Scientist: The target is a HEPN domain-containing protein from Sulfolobaceae.

Target sequence: MNLPEAILEIGKQNDWSEANDALEGKLSQEEIVKIRLDTADFYADRAEELSVTSPHLASEMLFKAIVEGMKALGDYFGLKKDIKELPAFLTDILGDWIDNTWEIGKRLHYDGYIFEFLQSDDVKEYLNYVREFLKNCKIAILY

Starting binder sequence: MISEKFDKLFLSEESKEKVLKIQKISNEDDFPKASREVVKSVDDKENKELLKEVLRELFKEKFN

Here is the predicted structure of the unmutated complex.
Amino acid sequence: MNLPEAILEIGKQNDWSEANDALEGKLSQEEIVKIRLDTADFYADRAEELSVTSPHLASEMLFKAIVEGMKALGDYFGLKKDIKELPAFLTDILGDWIDNTWEIGKRLHYDGYIFEFLQSDDVKEYLNYVREFLKNCKIAILY
Amino acid sequence: MISEKFDKLFLSEESKEKVLKIQKISNEDDFPKASREVVKSVDDKENKELLKEVLRELFKEKFN
Repeated sequence: MNLPEAILEIGKQNDWSEANDALEGKLSQEEIVKIRLDTADFYADRAEELSVTSPHLASEMLFKAIVEGMKALGDYFGLKKDIKELPAFLTDILGDWIDNTWEIGKRLHYDGYIFEFLQSDDVKEYLNYVREFLKNCKIAILY
Repeated sequence: MISEKFDKLFLSEESKEKVLKIQKISNEDDFPKASREVVKSVDDKENKELLKEVLRELFKEKFN
């Protein structure tokens, strides 16, 4: 499969996080961190598009945005931790805003996506929080 | 196993039986589907939120 075909197939499935995981060992730290943060922004934009019509799908997009942001922080600090363990280590480094965001991510995944308990208004509120989280990730990493 | 929070729920006997039946569901997709139906049947906001919490915990225990 050539590169254009791979990009088209990824676009059909919206599985950017899986593609990024495959690239992690192949790109520089700066490259993978930037790609993950850009991907997280794309997931948040996708969630905004879905928030009214499909709150459960929007919730999962927001969860994936949080996961990519956490992984970008992990790559920046050189932490080789599974996503289940990573937020605890990042909380020790960066403070409780990491742990608070991870708790929101779990609510998005279980209450939003799995159980479909969240409504559009709930998702919109979480979207604002996720965008602020990603802004804080960019501040913490770069610049 | 049903969490301690299940005992705090103020549910009709019919709804309690539905939750116990849900606990026996082994299909990871069917469990949330059945859960949504029981939650819709509970009118009290506080009980509804407790029920959601109970169902979430049962799901995590069974399917991780």

Colleague: No experiment stands behind these structures or binding outcomes; all are predictions.

Scientist: Take Val39Arg with Lys52Arg. The binder's Val39, in helix 3, and Lys52, in helix 4, both rest against the target's Phe117. Should this count as a gain-of-binding variant?

Colleague: No, it is predicted to lose binding heavily, and no reliable bound arrangement emerges. Two bulky, charged side chains may be poor company for a nonpolar ring, though their effects can't be separated. The starting binder remains the best design so far.

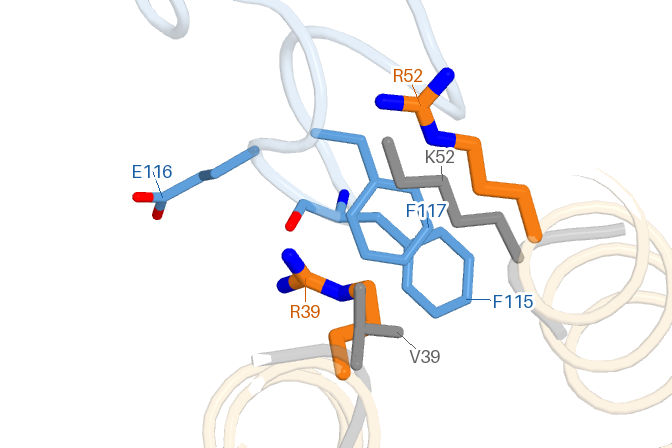
Val39Arg and Lys52Arg laid onto the earlier design's pose near the target's Phe115, Glu116 and Phe117, with old side chains gray, new ones orange and target residues blue. These views use one predicted model apiece and draw its polar contacts as dashes; the description keeps to bonds found in a majority of the models.

Scientist: Next are Pro32Tyr and Arg56His. Pro32, in helix 3, touches the target's Ile114 and Phe115. Arg56, in helix 4, lies against the target's Tyr110 and Phe115 and forms a salt bridge with Asp111. Does the binder attach better afterwards?

Colleague: No, it is predicted to attach far less well, with no dependable placement. Histidine is shorter and mostly uncharged, so it probably can't keep the salt bridge, and tyrosine may crowd proline's spot. Both edits are dropped.

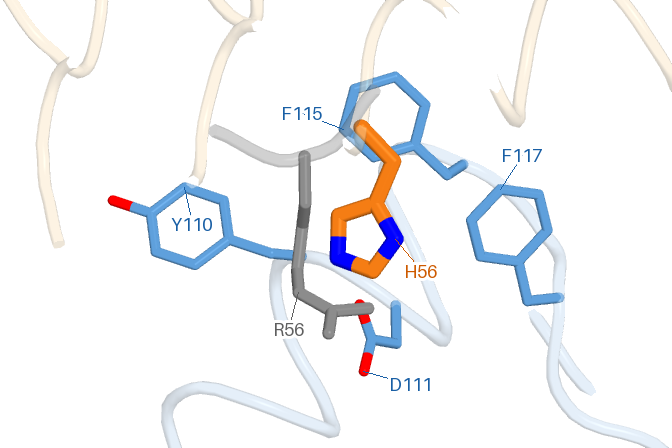
Arg56His with the target's Tyr110, Asp111, Phe115 and Phe117.

Scientist: Lys52Phe alone replaces the lysine beside the target's Phe117. What is the predicted consequence for binding?

Colleague: None. Phe52 still meets Phe117, and the binder's Leu55 joins it. The binder's Asn64 gains a hydrogen bond to the target's Tyr110, while Arg56 approaches the target's like-charged Arg107. Position 52 apparently doesn't need its charge, but a ring brings no net benefit, so lysine stays.

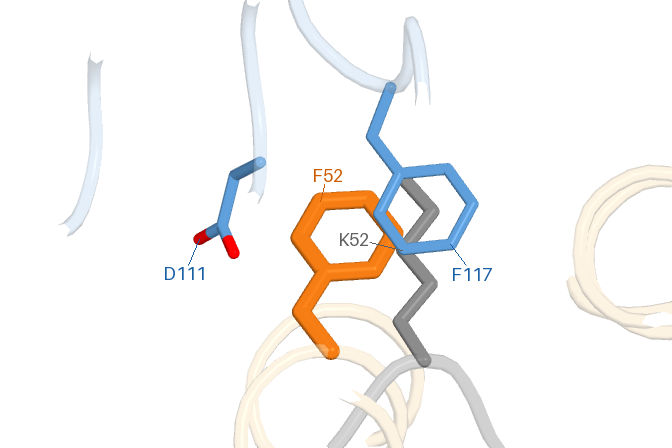
Lys52Phe with the target's Asp111 and Phe117.

Scientist: Now Pro32Asp with Phe59Asn. Pro32 touches the target's Ile114 and Phe115, and Phe59, in helix 4, touches those and Tyr110. Does this bind more tightly or more loosely than the best design so far?

Colleague: Far more loosely, by prediction, and the binder can't be placed with confidence. Both edits put small polar groups against a greasy patch, which would be costly to bury. Neither is kept.

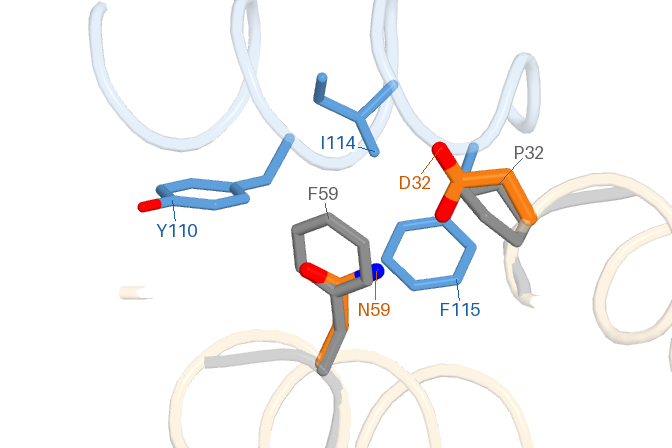
Phe59Asn and Pro32Asp laid onto the earlier design's pose, with the target's Tyr110, Ile114 and Phe115.

Scientist: Suppose Phe59Asn comes with Lys60Arg instead, changing the neighboring lysine that leans on the target's Tyr110. Does the binder hold on any differently?

Colleague: Yes, it is predicted to lose its hold badly, with no trustworthy pose. Lysine to arginine is conservative, so the missing ring at 59 is the likelier cause, though it isn't isolated. The starting binder still leads.

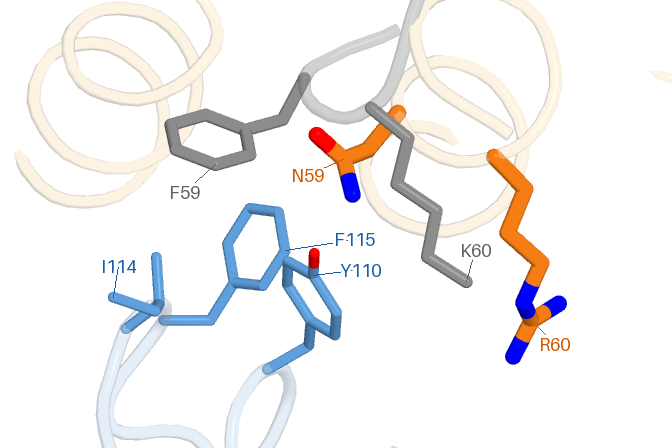
Phe59Asn and Lys60Arg with the target's Tyr110, Ile114 and Phe115.

Scientist: The binder's last residue, Asn64, sits in a loop and only grazes the target's Tyr110. What happens to binding with Asn64Glu?

Colleague: Binding is predicted to improve. Glu64 both hydrogen-bonds to Tyr110 and lies against it. The longer side chain probably reaches more easily, and a carboxylate is a good partner for a tyrosine hydroxyl. This becomes the best design so far.

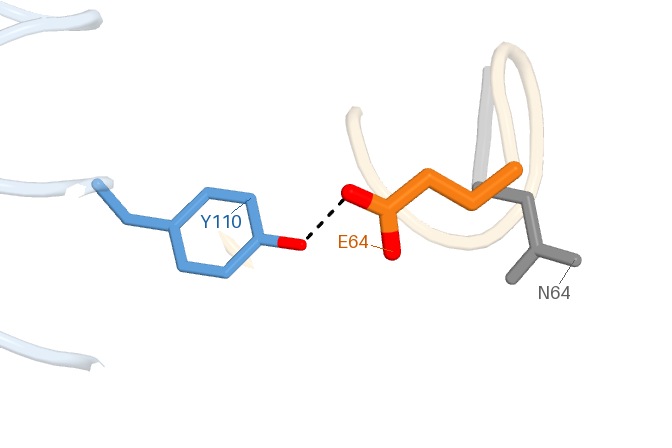
Asn64Glu with the target's Tyr110.

Scientist: Consider Pro32Ala with Arg36Tyr. Pro32 contacts the target's Ile114 and Phe115. Arg36, also in helix 3, packs against the target's Phe115 and Glu116, hydrogen-bonds to the Phe115 backbone and forms a salt bridge with Glu116. Is this a gain of binding?

Colleague: No, the prediction is a large loss. Ala32 keeps proline's partners, but Tyr36 retains only its packing against Glu116. Losing arginine's salt bridge and backbone bond probably matters most, although alanine may contribute. Both edits are discarded.

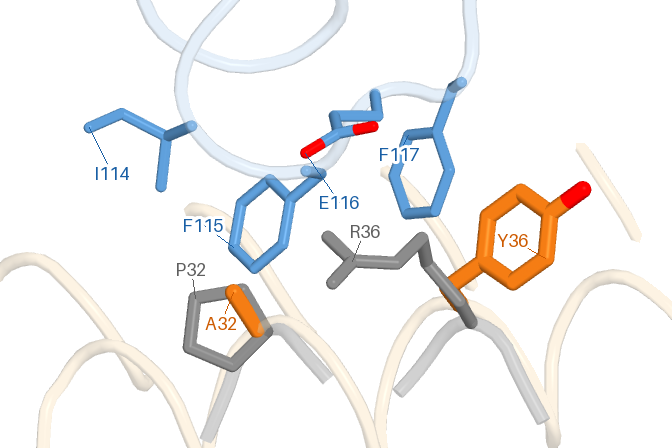
Arg36Tyr and Pro32Ala with the target's Ile114, Phe115, Glu116 and Phe117.

Scientist: What about Leu55Ile with Glu64Pro? Leu55, in helix 4, touches the target's Phe115, and Glu64 bonds to the target's Tyr110. Does the binder attach better?

Colleague: No, far less well in the prediction, which finds no convincing way to dock it. Proline's side chain can't make that hydrogen bond, and isoleucine, branching near the backbone, may fit the helix less comfortably. Leu55 and Glu64 stay.

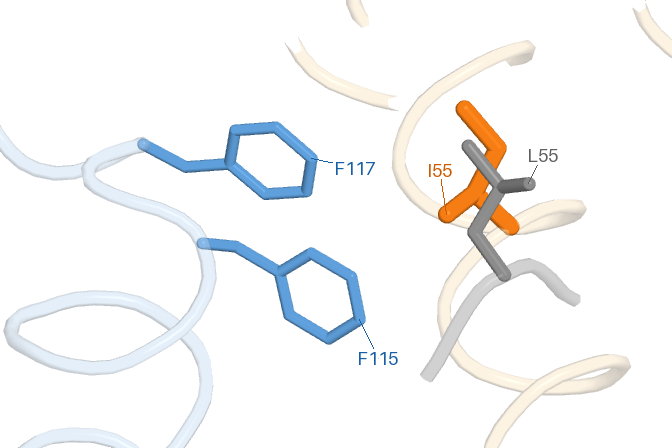
Leu55Ile with the target's Phe115 and Phe117.

Scientist: Then Gln23Ser with Phe59Tyr. Gln23, in helix 2, has no lasting contact with the target, while Phe59 meets its Tyr110, Ile114 and Phe115. What is the predicted effect?

Colleague: Improvement. Tyr59 keeps the same partners, Ser23 makes no steady contact, and the binder's Arg56 gains packing against the target's Asp111 and Phe115. Tyrosine preserves the ring and may help settle its surroundings, but the credit can't be divided. Both edits enter the best design so far.

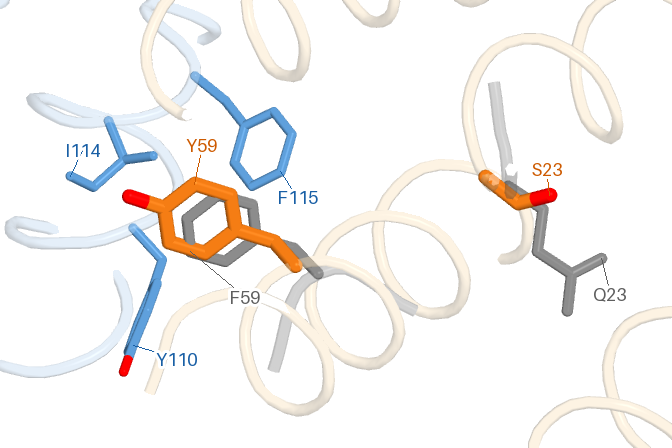
Phe59Tyr and Gln23Ser with the target's Tyr110, Ile114 and Phe115.

Scientist: Now Pro32Ala, Tyr59Trp and Lys60Arg together. Pro32 and Tyr59 share the target's Ile114 and Phe115, and Tyr59 and Lys60 share its Tyr110. Is binding tighter or looser?

Colleague: Looser, according to the prediction. Trp59 and Arg60 keep the old contacts, but Ala32 only brushes Ile114 and Phe115. The larger tryptophan may hold the smaller alanine away from that patch. None of these edits carries forward.

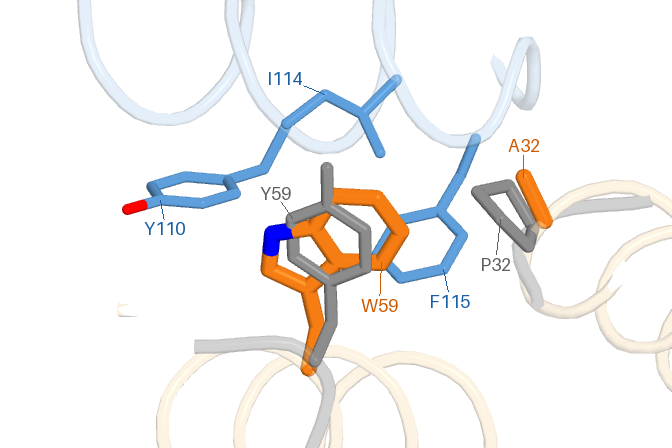
Tyr59Trp and Pro32Ala with the target's Tyr110, Ile114 and Phe115.

Scientist: Another variant combines Glu4Lys in helix 1, Ser23Ala and Pro32Leu. Of the old residues, only Pro32 steadily touches the target, at Ile114 and Phe115. Does the hold change?

Colleague: Not really; it is predicted to be much as before. Leu32 keeps those partners, and Lys4 and Ala23 make no steady contact. The binder's Arg36 gains a hydrogen bond to the target's Ile114 backbone, while Arg56 stops packing against Asp111. A medium nonpolar side chain seems acceptable at 32, but the best design so far stands.

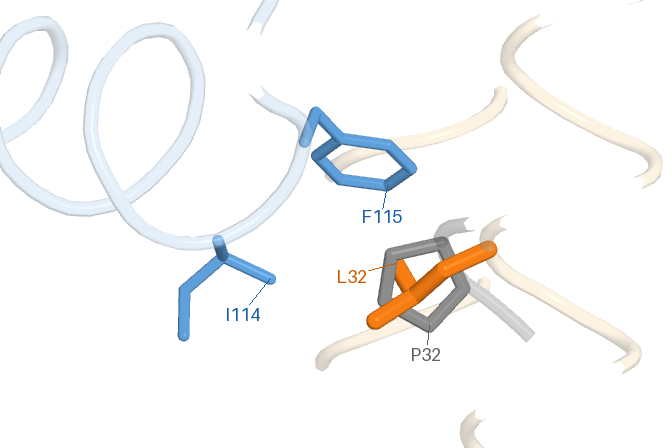
Pro32Leu with the target's Ile114 and Phe115.

Scientist: Lys52 lies against the target's Phe117 and Lys60 against its Tyr110. What happens with Lys52Met and Lys60Ile?

Colleague: Binding is expected to improve. Met52 and Ile60 meet the same rings. The binder's Ser35 now reaches Phe117, though Arg56 loses its packing against the target's Asp111 and Phe115. The lysines probably contributed through their hydrocarbon stems, which these replacements mimic without a charge. Since Lys52Phe was neutral, removing that charge can't be the whole explanation. The pair joins the best design so far.

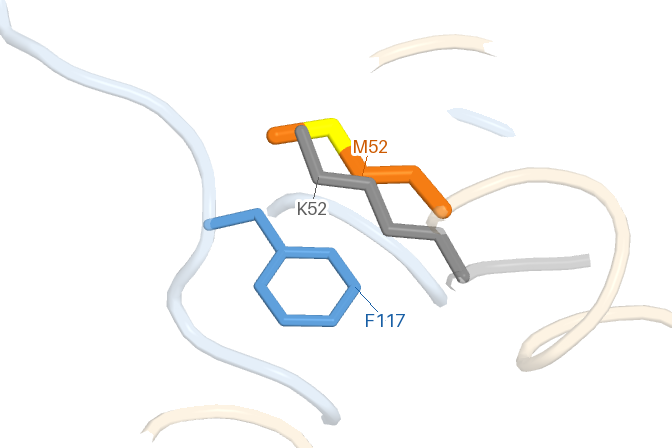
Lys52Met with the target's Phe117.

Scientist: Take Arg36Leu with Met52Leu. Both old residues touch the target's Phe117, and Arg36 also pairs with its Glu116 and bonds to the Phe115 backbone. Should we count a gain of binding?

Colleague: No, a large loss is predicted. Leu36 touches only Phe117, while Leu52 meets Phe117 and the target's Asp111. The binder's Ser35 loses Phe117, and Leu55 loses Phe115. As with Tyr36, arginine's polar bonds are gone, which is the likeliest cause, though neither variant changes it alone. Arg36 and Met52 remain.

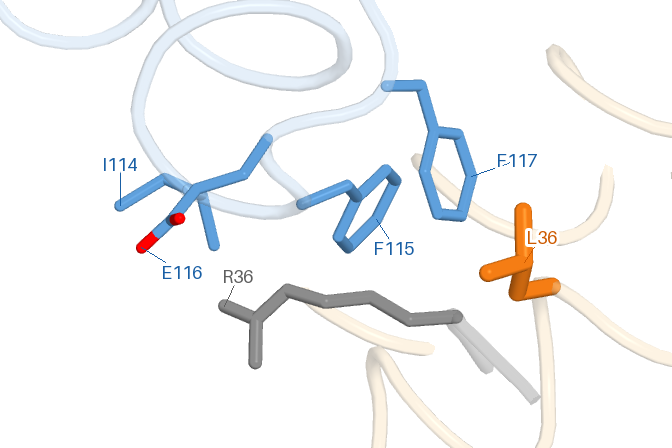
Arg36Leu with the target's Ile114, Phe115, Glu116 and Phe117.

Scientist: Ser35, in helix 3, sits against the target's Phe115 and Phe117. Does the binder attach better after Ser35Gln?

Colleague: No, it is predicted to attach much less well, and its position on the target becomes uncertain. This edit acts alone, so it suggests that the space beside those rings is too tight for a long polar side chain. Serine stays.

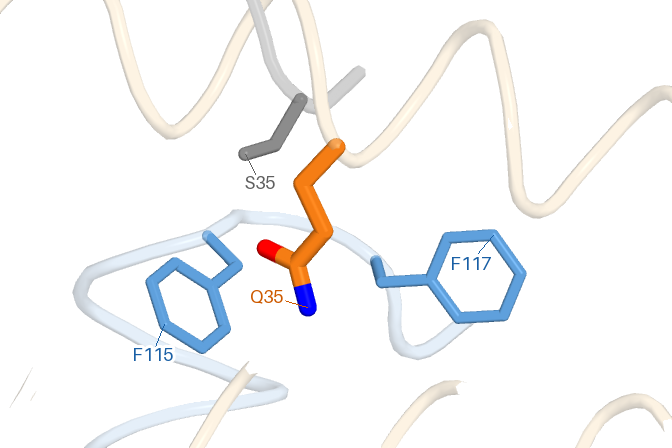
Ser35Gln with the target's Phe115 and Phe117.

Scientist: Next come Lys18Gln in helix 2 and Leu58Ile in helix 4, where neither old residue steadily touches the target. What is the predicted consequence?

Colleague: None. The replacements make no lasting contact either, and these mild changes presumably leave the binding face intact. They aren't adopted.

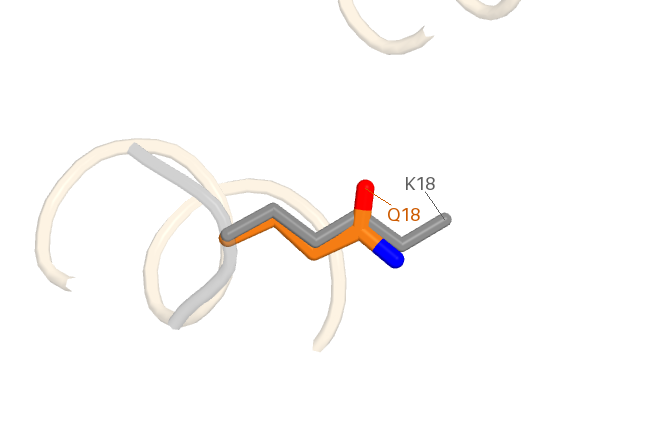
Lys18Gln, with no target residue close enough to be drawn.

Scientist: Arg56 rests on the target's Tyr110 and forms a salt bridge with Asp111, but also sits near its positive Arg107. Does Arg56Ala bind more tightly or more loosely?

Colleague: Much more loosely, by prediction. Ala56 touches the target's Phe115, but the salt bridge and Tyr110 contact vanish, and the binder's Ser35 loses Phe117. Arginine's interactions apparently outweigh any repulsion from Arg107, so it stays.

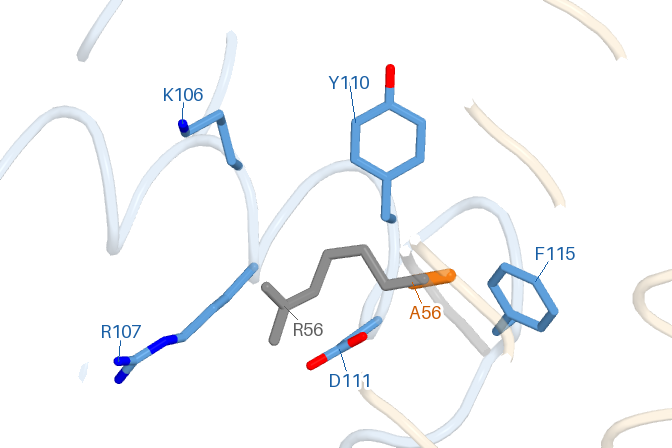
Arg56Ala with the target's Lys106, Arg107, Tyr110, Asp111 and Phe115.

Scientist: Tyr59 spans the target's Tyr110, Ile114 and Phe115, and Glu64 bonds to Tyr110. If we swap in Tyr59Ile and Glu64Thr, is the hold any different?

Colleague: Yes, it is predicted to weaken. Ile59 no longer reaches Ile114, and Thr64 only skims Tyr110, without the hydrogen bond. The binder's Arg56 gains packing against the target's Arg107 and Asp111, while Ser35 loses Phe117. Both replacements are probably too short, and neither is kept.

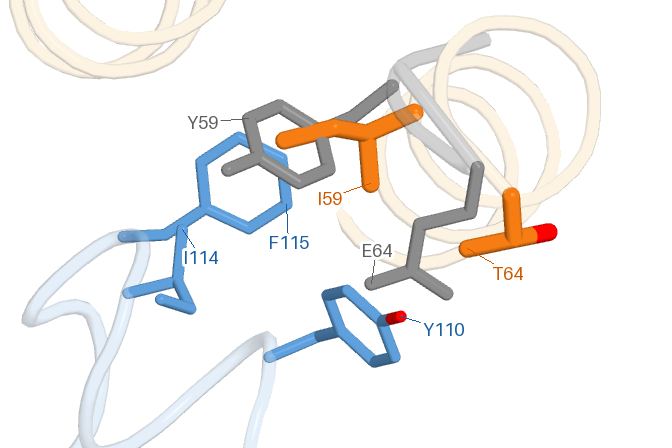
Tyr59Ile and Glu64Thr with the target's Tyr110, Ile114 and Phe115.

Scientist: Phe10Asp and Ser26Asn fall in binder loops, and Asp29Glu in helix 3. None of the old residues has a steady target contact. What happens to binding?

Colleague: It is predicted to improve, and this becomes the best design so far. The new residues make no steady contact either, so the contacts don't explain the gain. An effect on the binder's own fold is possible, but that is a guess.

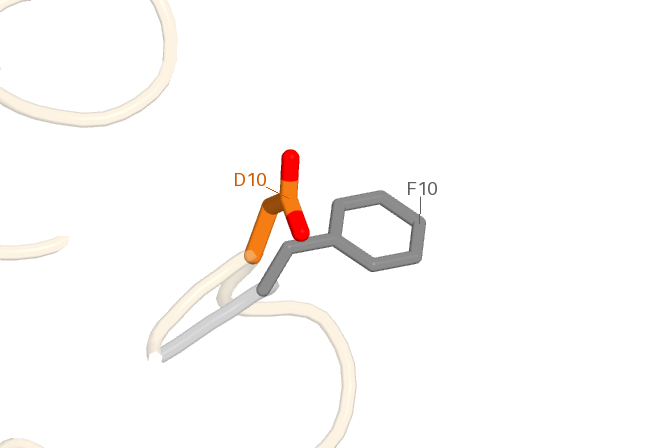
Phe10Asp, with no target residue close enough to be drawn.

Scientist: Arg56Asp reverses the charge of the residue that touches the target's Tyr110, pairs with Asp111 and lies near Arg107. Is that a gain-of-binding variant?

Colleague: No, it is predicted to lose binding. Asp56 puts a negative charge beside Asp111, the salt bridge and Tyr110 contact disappear, and the binder's Ser35 loses Phe117. Like alanine, it probably suffers from lacking arginine's reach and positive charge, though the contacts don't explain why this drop is milder. Arg56 stays.

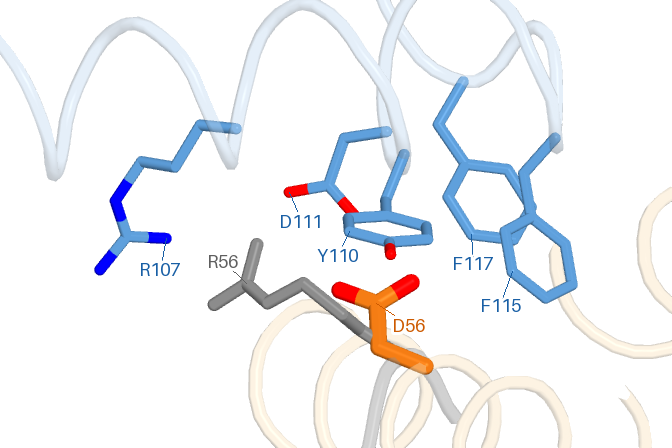
Arg56Asp with the target's Arg107, Tyr110, Asp111, Phe115 and Phe117.

Scientist: Which design is best overall?

Colleague: The one carrying Phe10Asp, Gln23Ser, Ser26Asn, Asp29Glu, Lys52Met, Phe59Tyr, Lys60Ile and Asn64Glu. It is predicted to bind far better than the starting binder, with a confidently modelled interface.

Final sequence: MISEKFDKLDLSEESKEKVLKISKINNEEDFPKASREVVKSVDDKENKELLMEVLRELYIEKFE

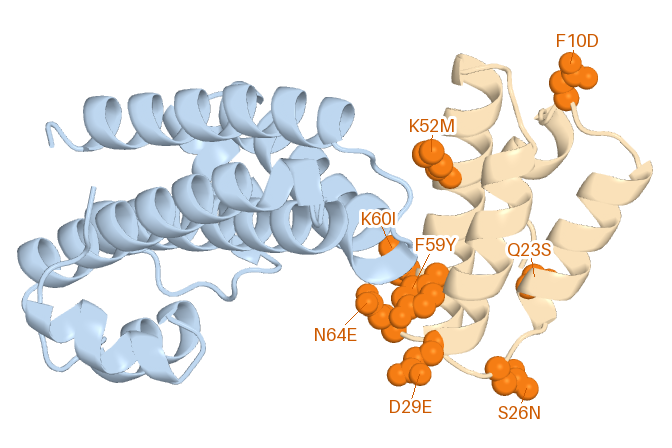
The whole final complex, with the target pale blue, the binder pale orange and side chains that differ from the start as orange spheres.

Scientist: So what does this target want from a binder?

Colleague: The predictions favor covering its Tyr110, Ile114, Phe115 and Phe117 with mostly nonpolar side chains from the binder's helices 3 and 4. Binder position 59 suits tyrosine or phenylalanine, position 32 proline or leucine, and position 35 a small residue such as serine. The binder's Phe31 and Leu55 cover the target's Phe115, Val39 and Met52 cover Phe117, and Ile60 covers Tyr110.

They also favor polar anchors around that patch: the binder's Arg36 for the target's Glu116 and nearby backbone, Arg56 for Asp111, and Glu64 for Tyr110. They disfavor replacing either arginine, putting glutamine at 35, or shortening the side chains at 59 and 64. Aspartate at 32, asparagine at 59 and arginines around Phe117 also look best avoided, although those edits appear only in combinations.